The binding site on the addiction module toxin RelE from the Parcubacteria group poses a mixed chemical problem. Its helices present aliphatic side chains among charged ones, and a neighbouring strand offers backbone hydrogen bonding along a run of isoleucines interrupted by an arginine. The binder, a 125-residue nanobody, has to cover these nonpolar surfaces while accommodating the polar groups between them. All structures and outcomes here are predictions, with no affinity measurements behind them.

Target sequence: MPTLEKLLFKFNKEDRKILEYLISRIASPNWQSLNIKKLKGYQDIFRLRKGKIRIIFIKIGKNIRIINIERRKENTYNL

Starting nanobody: QVQLQESGGGLVQAGGSLRLSCAASGRTDDISIMGWFRKAPGKEREFVAAIGLSSGNTYYADSVKGRFAFSRDNAKNTVYLQMNSLKPEDTAVYYCVALEITPEGKSIVIPAQYWGQGTQVTVSS

Predicted starting complex, target first:
């Protein structure tokens, strides 16, 4: 089975640390101090934002599926 | 199919130290993250600390940074939380957690979370 580090290898080391932390928090019993919003029009889909990182995930009971991880580009001349 | 056994809790005076341990047994190959949460009376269970088992990276709640530290025995199935400079507000039942994490297609899935039964930490003033 691949390790979590291998699943995140496409991200740089700094982002892998942030993602590892956020994944541990998404699975926790509460989301205190996290910027998580339920997506409008969807019952079980949530968006977590931390700095430049956005995570889209589904949570049904204890089951969690992270379906998208995005990072806002830093090299776009102050759009 | 993962069992977690916490130990190391107890009664300590403010300013003192305790070392919590959590031993994992069973089918541990897919456990990627282990951590500690705590529950004080009248409060929700809150995040304390986590460690990535492959990466070795550690993460701490702001309230415990600089006072609590993870370590691992050379036996990879046991993690420790060294708790120093303890305060009365650290009083809680501390729970070990282990997260199973697997790929499914392009998704990352957390199919199972394993929890210990908890160990009481009481800090008197």
């Amino acid at each position: 089975m691949p390790t979590l580090e291998k699943l995140l290898f496409k991200f740089n080391k700094e982002d892998r640390k942030i993602l590892e932390y956020l994944i541990s928090r998404i699975a926790s019993p509460n989301w205190q101090s996290l910027n998580i919003k339920k997506l409008k029009g969807y019952q079980d889909i949530f968006r977590l934002r931390k700095g430049k990182i956005r995570i889209i995930f589904i949570k049904i009971g204890k089951n969690i599926r992270i379906i998208n991880i995005e990072r806002r580009k830093e090299n776009t001349y102050n759009l | 199919q993962v069992q977690l056994q916490e130990s190391g809790g107890g009664l300590v005076q403010a300013g003192g130290s305790l070392r919590l341990s959590c031993a994992a047994s069973g089918r541990t190959d897919d456990i990627s993250i282990m951590g500690w949460f705590r529950k004080a009376p009248g409060k929700e269970r809150e995040f304390v600390a986590a460690i990535g088992l492959s990466s070795g990276n550690t993460y701490y709640a702001d309230s415990v940074k600089g006072r609590f530290a993870f370590s691992r025995d050379n036996a990879k199935n046991t993690v420790y939380l060294q708790m120093n400079s303890l305060k009365p507000e650290d009083t809680a039942v501390y729970y070990c957690v282990a997260l199973e994490i697997t790929p499914e297609g392009k998704s990352i899935v957390i199919p199972a979370q394993y929890w210990g039964q908890g160990t009481q930490v009481t800090v008197s003033s």

Numbering is sequential along each chain and follows no antibody scheme. In the starting model, the binder's CDR3 runs beside the target strand, with Ile108 and Ile110 making backbone hydrogen bonds to target Ile66 and Ile64. CDR1 and CDR2 meet the helices around target Leu4 and Glu20, and framework residues cover Tyr21, Arg25 and Pro29. Every substitution is made in the binder, and each trial is compared with the incumbent, the best design up to that point.

Trial 1 combines serine 54 to glycine, proline 103 to alanine and isoleucine 108 to leucine. Once these are adopted, the binder is predicted to bind about as before. In CDR2, Gly54 gives up the serine's hydrogen bond to target Glu5, although binder Ser55 gains a backbone bond to that residue. In CDR3, Ala103 only grazes target Thr3 and Leu7, while Leu108 reaches Leu7 and keeps the backbone bond to Ile66. Gains and losses may cancel, and the starting design remains the incumbent.

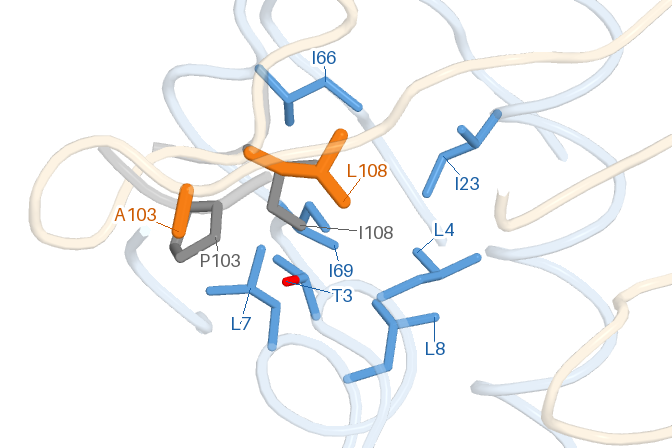
Isoleucine 108 to leucine and proline 103 to alanine near target Leu7 and Ile66, with old side chains gray, new ones orange and target residues blue. In every panel, a dashed line is a polar contact in that particular model; the discussion ignores those that don't recur across predictions.

Trial 2 changes serine 107 to aspartate in CDR3. In this variant, predicted recognition of the target is better. The serine merely rests against target Arg65, whereas the aspartate forms a salt bridge with it and also touches Ile66 and Ile67. A carboxylate complements the arginine's positive charge and plausibly secures the loop beside the strand. Asp107 is carried forward.

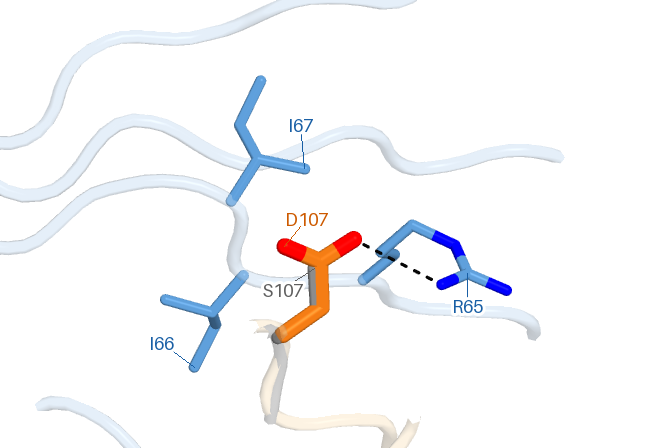
Serine 107 to aspartate, with target Arg65, Ile66 and Ile67.

Trial 3, glutamate 104 to glutamine in CDR3, probably leaves the binder holding the target about as tightly in the model. The glutamate's salt bridge to target Arg65 becomes a hydrogen bond, and the glutamine lies against the arginine. With binder Asp107 already supplying a countercharge, a neutral partner seems sufficient here. The incumbent keeps Glu104.

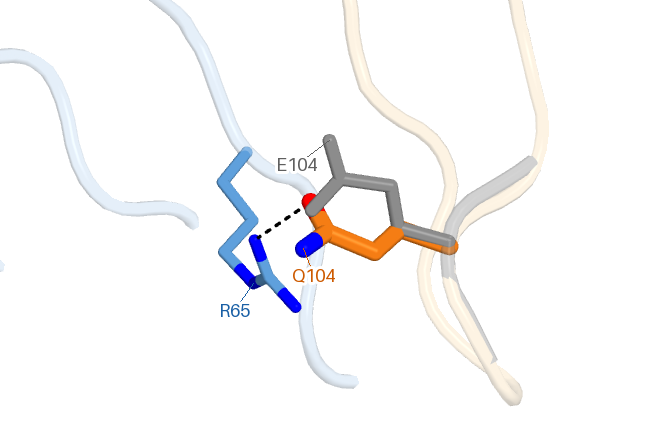
Glutamate 104 to glutamine, with target Arg65.

Trial 4 takes isoleucine 110 to aspartate in CDR3. For this variant, predicted affinity falls sharply relative to the incumbent. The isoleucine lies against target Ile64 and pairs with its backbone, but the variant yields no reliable complex whose contacts could be compared. Burying a carboxylate on this nonpolar surface would cost its hydration, a likely reason for the loss.

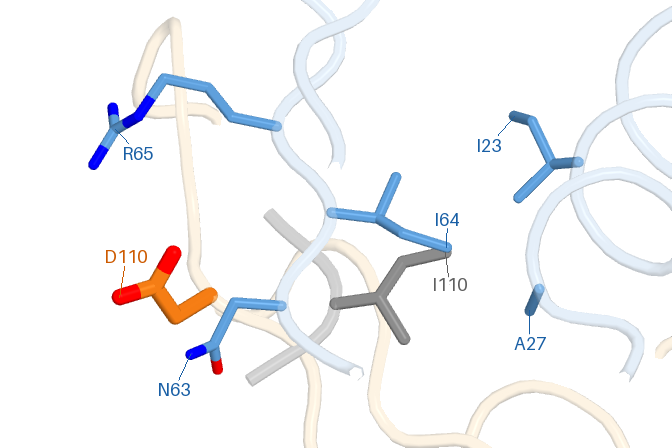
Isoleucine 110 to aspartate, overlaid on the earlier design's pose, with target Ile23, Ala27 and Ile64.

Trial 5 changes isoleucine 110 to tyrosine. Once this is adopted, the binder is predicted to bind far more loosely. No dependable pose emerges to replace the isoleucine's contacts with target Ile64. Tyrosine offers ample nonpolar surface, but its long, flat ring may fit poorly where a compact branched chain sits between strand and helix.

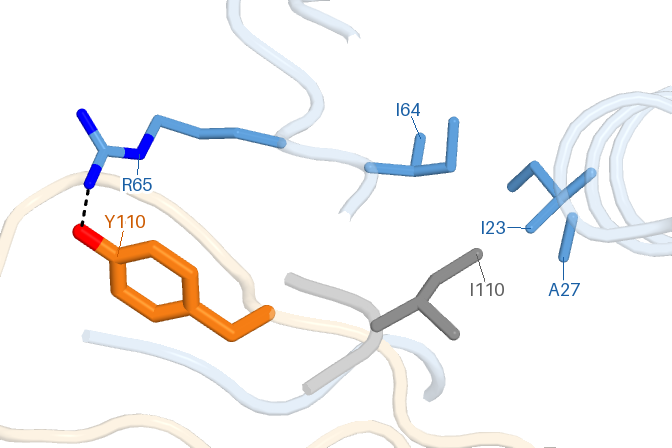
Isoleucine 110 to tyrosine, with target Ile23, Ala27, Ile64 and Arg65.

Trial 6 changes isoleucine 110 to tryptophan. In this variant, computed recognition is much poorer, and the binder again cannot be placed with confidence. The indole is larger still and could crowd the backbone pairing with target Ile64. The position appears to need a particular shape as well as hydrophobicity, and Ile110 stays.

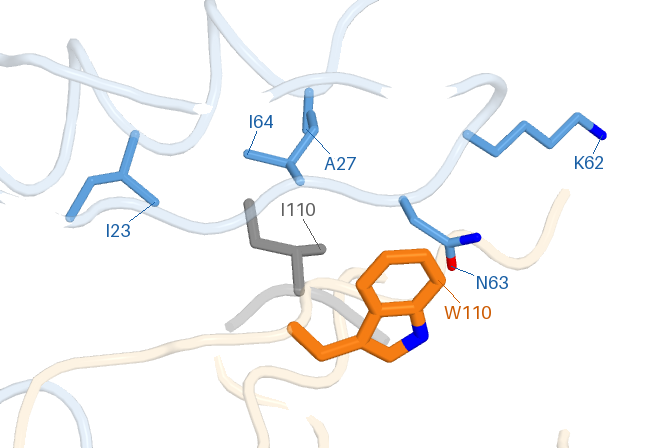
Isoleucine 110 to tryptophan, overlaid on the earlier design's pose, with target Ile23, Ala27 and Ile64.

Trial 7 combines serine 32 to histidine, serine 55 to isoleucine and aspartate 107 to glutamate. Together they probably leave the binder much less tightly bound, according to the prediction. His32 in CDR1 adds contact with target Thr3 and Leu4. Ile55 in CDR2 touches target Glu5 but loses the serine's hydrogen bonds to Glu5 and Glu20, while Glu107 keeps the Arg65 salt bridge and leaves Ile66. Putting a hydrocarbon in place of a hydroxyl near acidic residues is a plausible cost, but no substitution is isolated. The set is dropped.

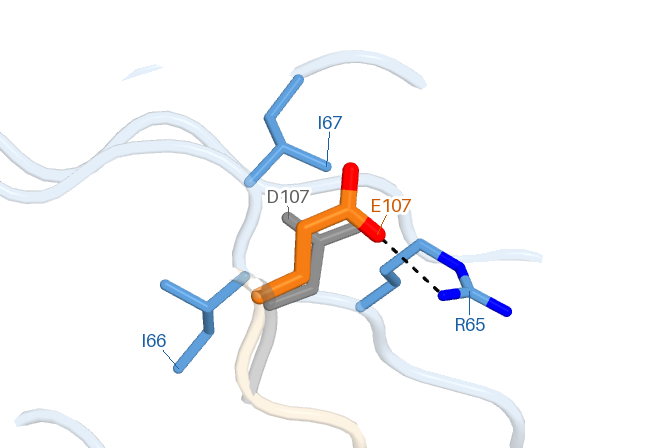
Aspartate 107 to glutamate, with target Arg65, Ile66 and Ile67.

Trial 8 makes serine 54 to glycine on its own. For this variant, predicted affinity rises. The incumbent's serine leans on target Glu5, whereas glycine only brushes Pro2 and Glu5. Elsewhere, binder Ser32 gains a hydrogen bond to the backbone of target Leu4, and binder Ile110 gains contact with target Ala27. Removing the side chain may let CDR2 settle more comfortably, a benefit that the accompanying substitutions could have masked in trial 1. Gly54 joins the incumbent.

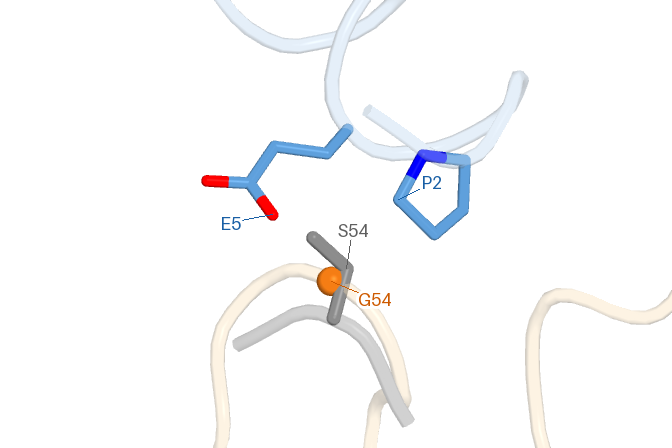
Serine 54 to glycine, with target Pro2 and Glu5.

Trial 9 combines serine 32 to valine, leucine 99 to asparagine and isoleucine 110 to alanine. Once these are adopted, the binder is expected to bind far more loosely, and no trustworthy pose results. In the incumbent, Ser32 bonds to the backbone of target Leu4, Leu99 in CDR3 covers target Ser24 and Ala27, and Ile110 covers Ala27 and Ile64. The variant removes a hydroxyl and strips nonpolar bulk from around Ala27. Either could matter, and none of these substitutions is kept.

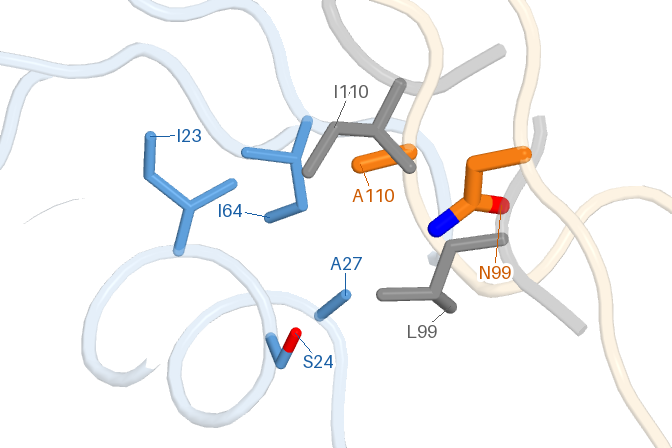
Isoleucine 110 to alanine and leucine 99 to asparagine, with target Ile23, Ser24, Ala27 and Ile64.

Trial 10 changes isoleucine 108 to tyrosine. In this variant, predicted recognition is far poorer. The isoleucine nests among target Leu4, Leu7 and Ile66. Tyrosine retains the backbone bond to Ile66 and the contact with Leu7, but trades its packing against Leu4 and Ile66 for Thr3. Binder Pro103 also loses target Leu7, and binder Ser32 its bond to Leu4. The ring seems ill matched to this aliphatic cluster, so Ile108 is retained.

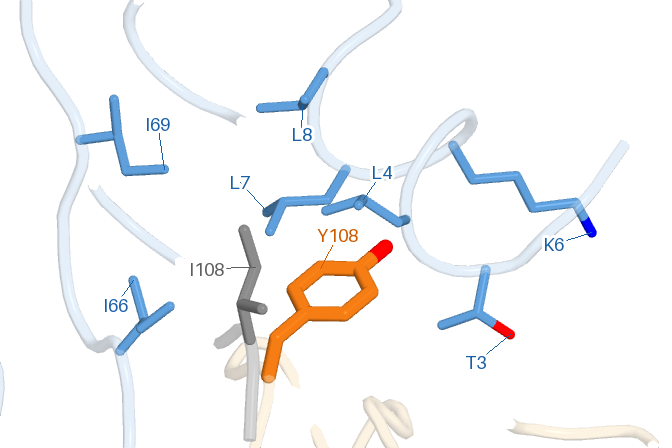
Isoleucine 108 to tyrosine, with target Thr3, Leu4, Leu7 and Ile66.

Trial 11, valine 109 to aspartate in CDR3, probably leaves the binder far less tightly bound in the model. Valine lies against target Arg65, so an acid might seem a natural replacement, yet the variant has no credible pose. Position 109 sits between the residues that pair with the target backbone. Valine favors an extended strand and aspartate does not, which may outweigh any charge attraction. Val109 stays.

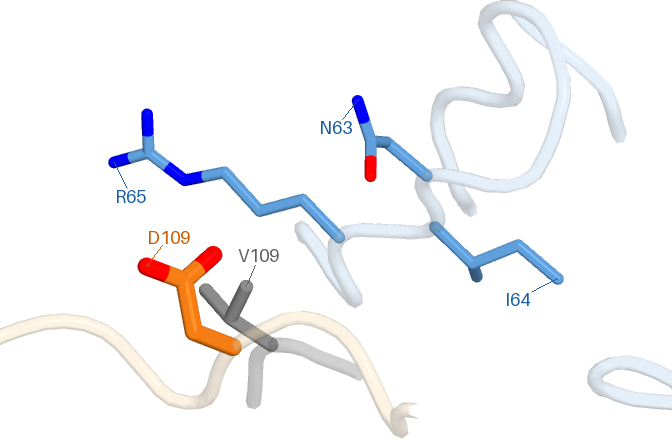
Valine 109 to aspartate, with target Asn63, Ile64 and Arg65.

Trial 12 changes aspartate 107 to phenylalanine. For this variant, computed affinity falls relative to the incumbent. The ring still touches target Arg65 and Ile67, but the salt bridge and the Ile66 contact disappear, and binder Ile110 withdraws from target Ala27. As with serine, contact without a countercharge appears to serve this position less well. Asp107 is kept.

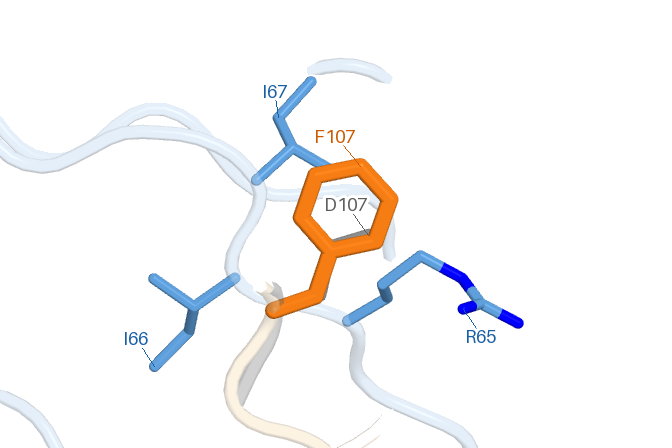
Aspartate 107 to phenylalanine, with target Arg65, Ile66 and Ile67.

Trial 13 makes isoleucine 108 to leucine on its own. Once it is adopted, the binder is predicted to bind more loosely. Leucine preserves the contacts with target Leu7 and Ile66, including the backbone bond, but does not reach Leu4. Binder Ser32 loses its bond to Leu4 as well, and Ile110 its contact with target Ala27. Since the isomers differ only in branching, shape is the likely explanation, with a milder penalty than for tyrosine. The incumbent stands.

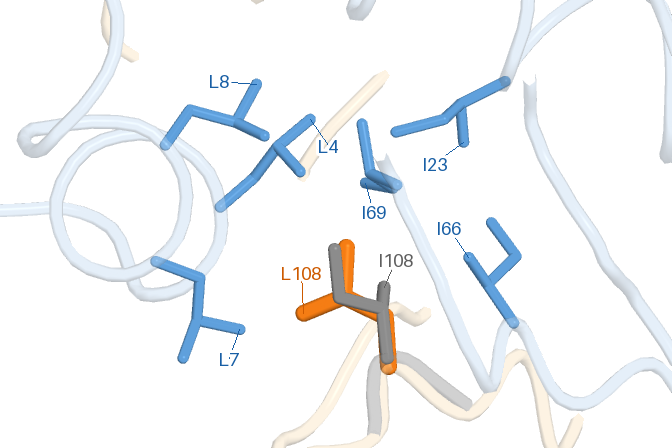
Isoleucine 108 to leucine, with target Leu4, Leu7 and Ile66.

Trial 14 changes aspartate 30 to glutamine in CDR1. In this variant, predicted recognition is essentially intact. Both side chains only skim target Thr3, so charge at this peripheral position seems to matter little. The backbone bond from binder Ser55 to target Glu5 and the contact of binder Ile110 with target Ala27 lapse without evident cost. The substitution is not carried forward.

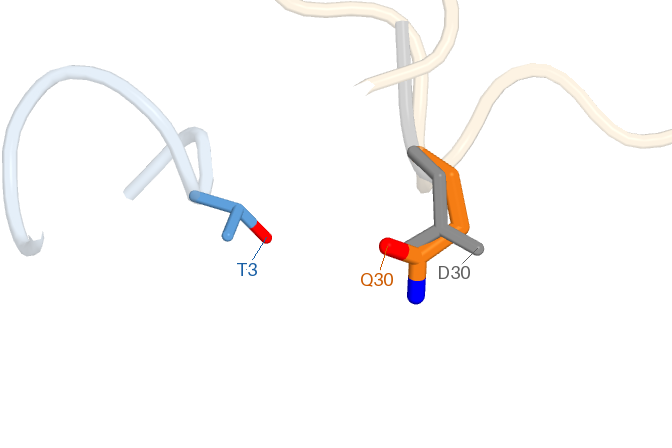
Aspartate 30 to glutamine, with target Thr3.

Trial 15 combines alanine 50 to serine, proline 103 to alanine and proline 111 to asparagine. The prediction is that these probably leave the binder more tightly bound. Ser50 in CDR2 has only glancing contact with target Tyr21 and Ser24, and Asn111 in CDR3 is as marginal to target Asn63 as the proline it replaces. Ala103 keeps target Leu7 and releases Thr3. Elsewhere, binder Ile33 and Leu99 both gain target Ile23, although some contacts with Leu4, Ser24 and Pro29 are lost. Removing the prolines may let CDR3 adjust, but the direct contacts do not explain the gain and no single substitution can be credited. All three enter the incumbent.

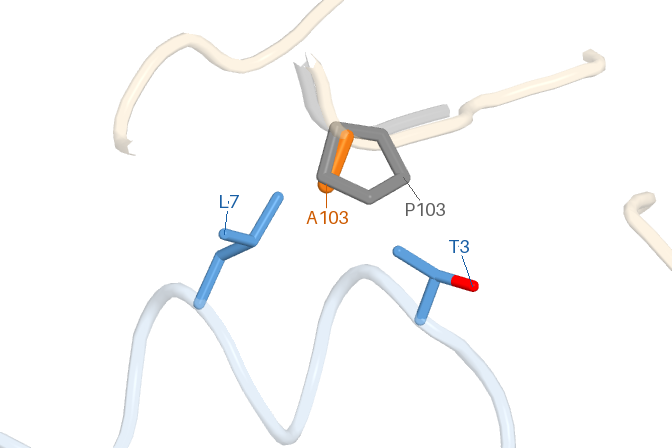
Proline 103 to alanine, with target Thr3 and Leu7.

Trial 16 combines tyrosine 59 to arginine, leucine 99 to tyrosine and isoleucine 110 to tyrosine. For this variant, predicted affinity falls steeply. Arg59 in CDR2 maintains contact with target Tyr21. Tyr99 leaves target Ile23 and bonds to the backbone of Ser24, while Tyr110 keeps the isoleucine's contacts, adds Ile66 and bonds to the backbone of Ile23. Meanwhile, binder Ser55 loses target Glu5, and Glu104 stops packing against target Arg65. The new hydrogen bonds bring no net benefit. The result agrees with that for Tyr110 alone, though the other substitutions may contribute, and the set is dropped.

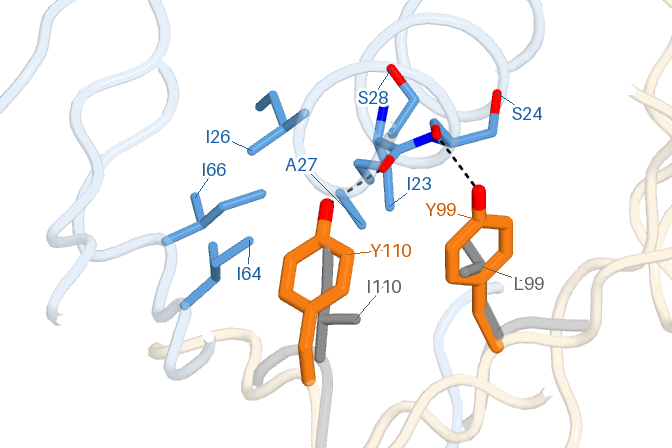
Isoleucine 110 to tyrosine and leucine 99 to tyrosine, with target Ile23, Ser24, Ala27, Ile64 and Ile66.

Trial 17 combines glycine 52 to valine, glycine 105 to glutamate and isoleucine 108 to glutamine. Once these are adopted, the binder is expected to bind much more loosely. Val52 in CDR2 gains contact with target Leu4 and Glu20, and Glu105 in CDR3 finds no stable partner. Gln108 loses both the packing among target Leu4, Leu7 and Ile66 and the backbone bond to Ile66. New hydrogen bonds from binder Ser50, Asn57 and Tyr59 do not compensate. Vacating the aliphatic cluster is a likely cause, although replacing the glycines could also strain the loops. The incumbent is unchanged.

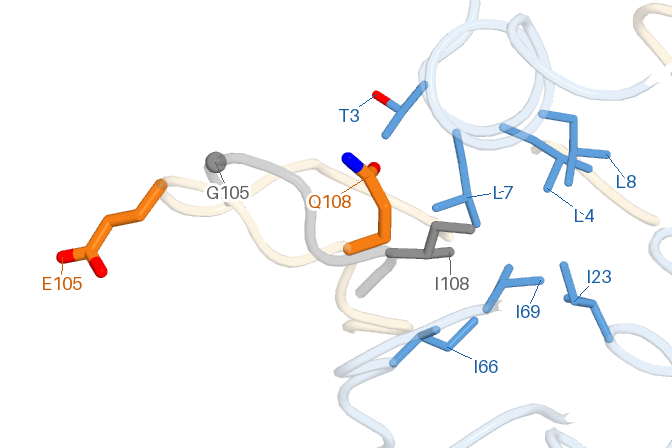
Isoleucine 108 to glutamine and glycine 105 to glutamate, with target Leu4, Leu7 and Ile66.

Trial 18 combines threonine 58 to isoleucine, isoleucine 101 to valine and glutamine 113 to alanine. In this variant, computed recognition is about the same. Position 58 in CDR2 stays at the fringe of target Lys17, and Val101 in CDR3 still reaches target Leu4. Ala113 gives up the glutamine's hydrogen bond to the backbone of target Ala27, while binder Asn57 gains one to target Glu20. These positions appear tolerant, at least in combination, and the incumbent is retained.

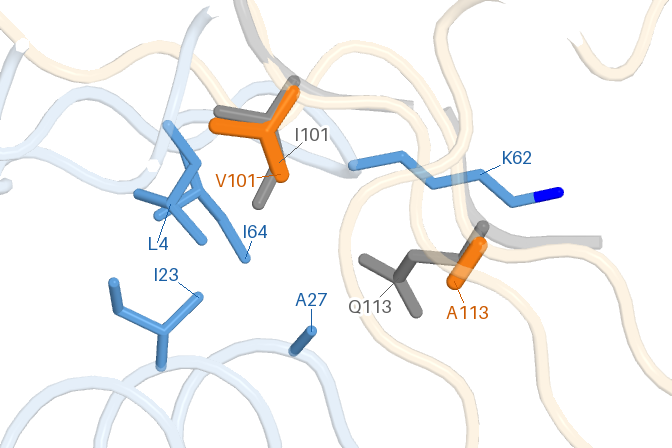
Isoleucine 101 to valine and glutamine 113 to alanine, with target Leu4, Ala27 and Lys62.

Trial 19, isoleucine 33 to leucine in CDR1, probably leaves modelled binding about as tight. Both isomers touch target Leu4, Glu20 and Ile23, although binder Ser55 loses its contacts with target Glu5. Branching seems less important here than at position 108. Ile33 stays.

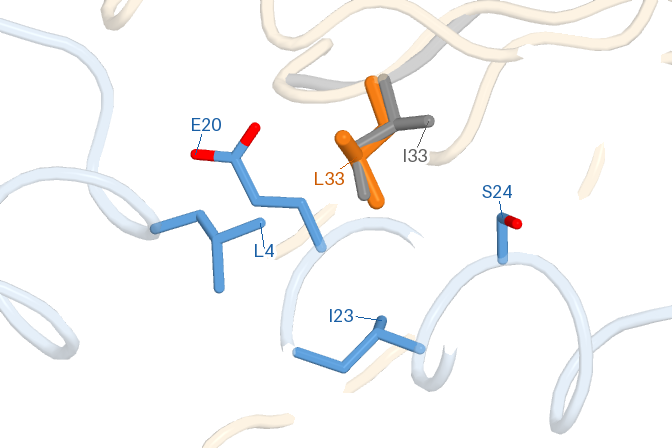
Isoleucine 33 to leucine, with target Leu4, Glu20, Ile23 and Ser24.

The best design overall is that of trial 15, which is predicted to bind far better than the start and has a confidently modelled interface. It carries alanine 50 to serine, serine 54 to glycine, proline 103 to alanine, serine 107 to aspartate and proline 111 to asparagine.

Final nanobody: QVQLQESGGGLVQAGGSLRLSCAASGRTDDISIMGWFRKAPGKEREFVASIGLGSGNTYYADSVKGRFAFSRDNAKNTVYLQMNSLKPEDTAVYYCVALEITAEGKDIVINAQYWGQGTQVTVSS

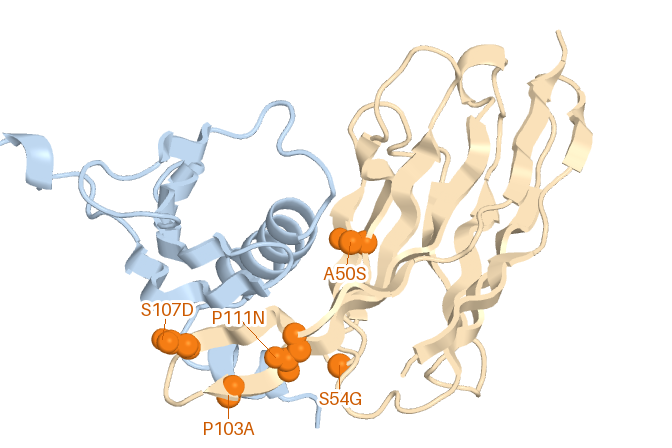
The final complex, with the target pale blue, the binder pale orange and side chains that differ from the start as orange spheres.

The predictions favor a binder whose CDR3 pairs with the target backbone at Ile64 and Ile66 and presents compact, branched side chains. Binder Ile108 fills the space among target Leu4, Leu7 and Ile66, Ile110 covers target Ile23, Ala27 and Ile64, and Val109 lies between them against Arg65. That arginine is best met by aspartate at binder position 107, after which position 104 can be acidic or a neutral amide.

Around this core, the favored design has aliphatic residues at binder positions 33, 99 and 101, glycine at 54, and a serine at 55 that bonds to target Glu5 and Glu20. Ser50, Ala103 and Asn111 are supported only as a group. The predictions argue against aromatic rings at 107, 108 and 110, against aspartate at 109 or 110, and even against leucine at 108. On this target, they favor a close aliphatic fit along the strand over added bulk or extra hydrogen bonds.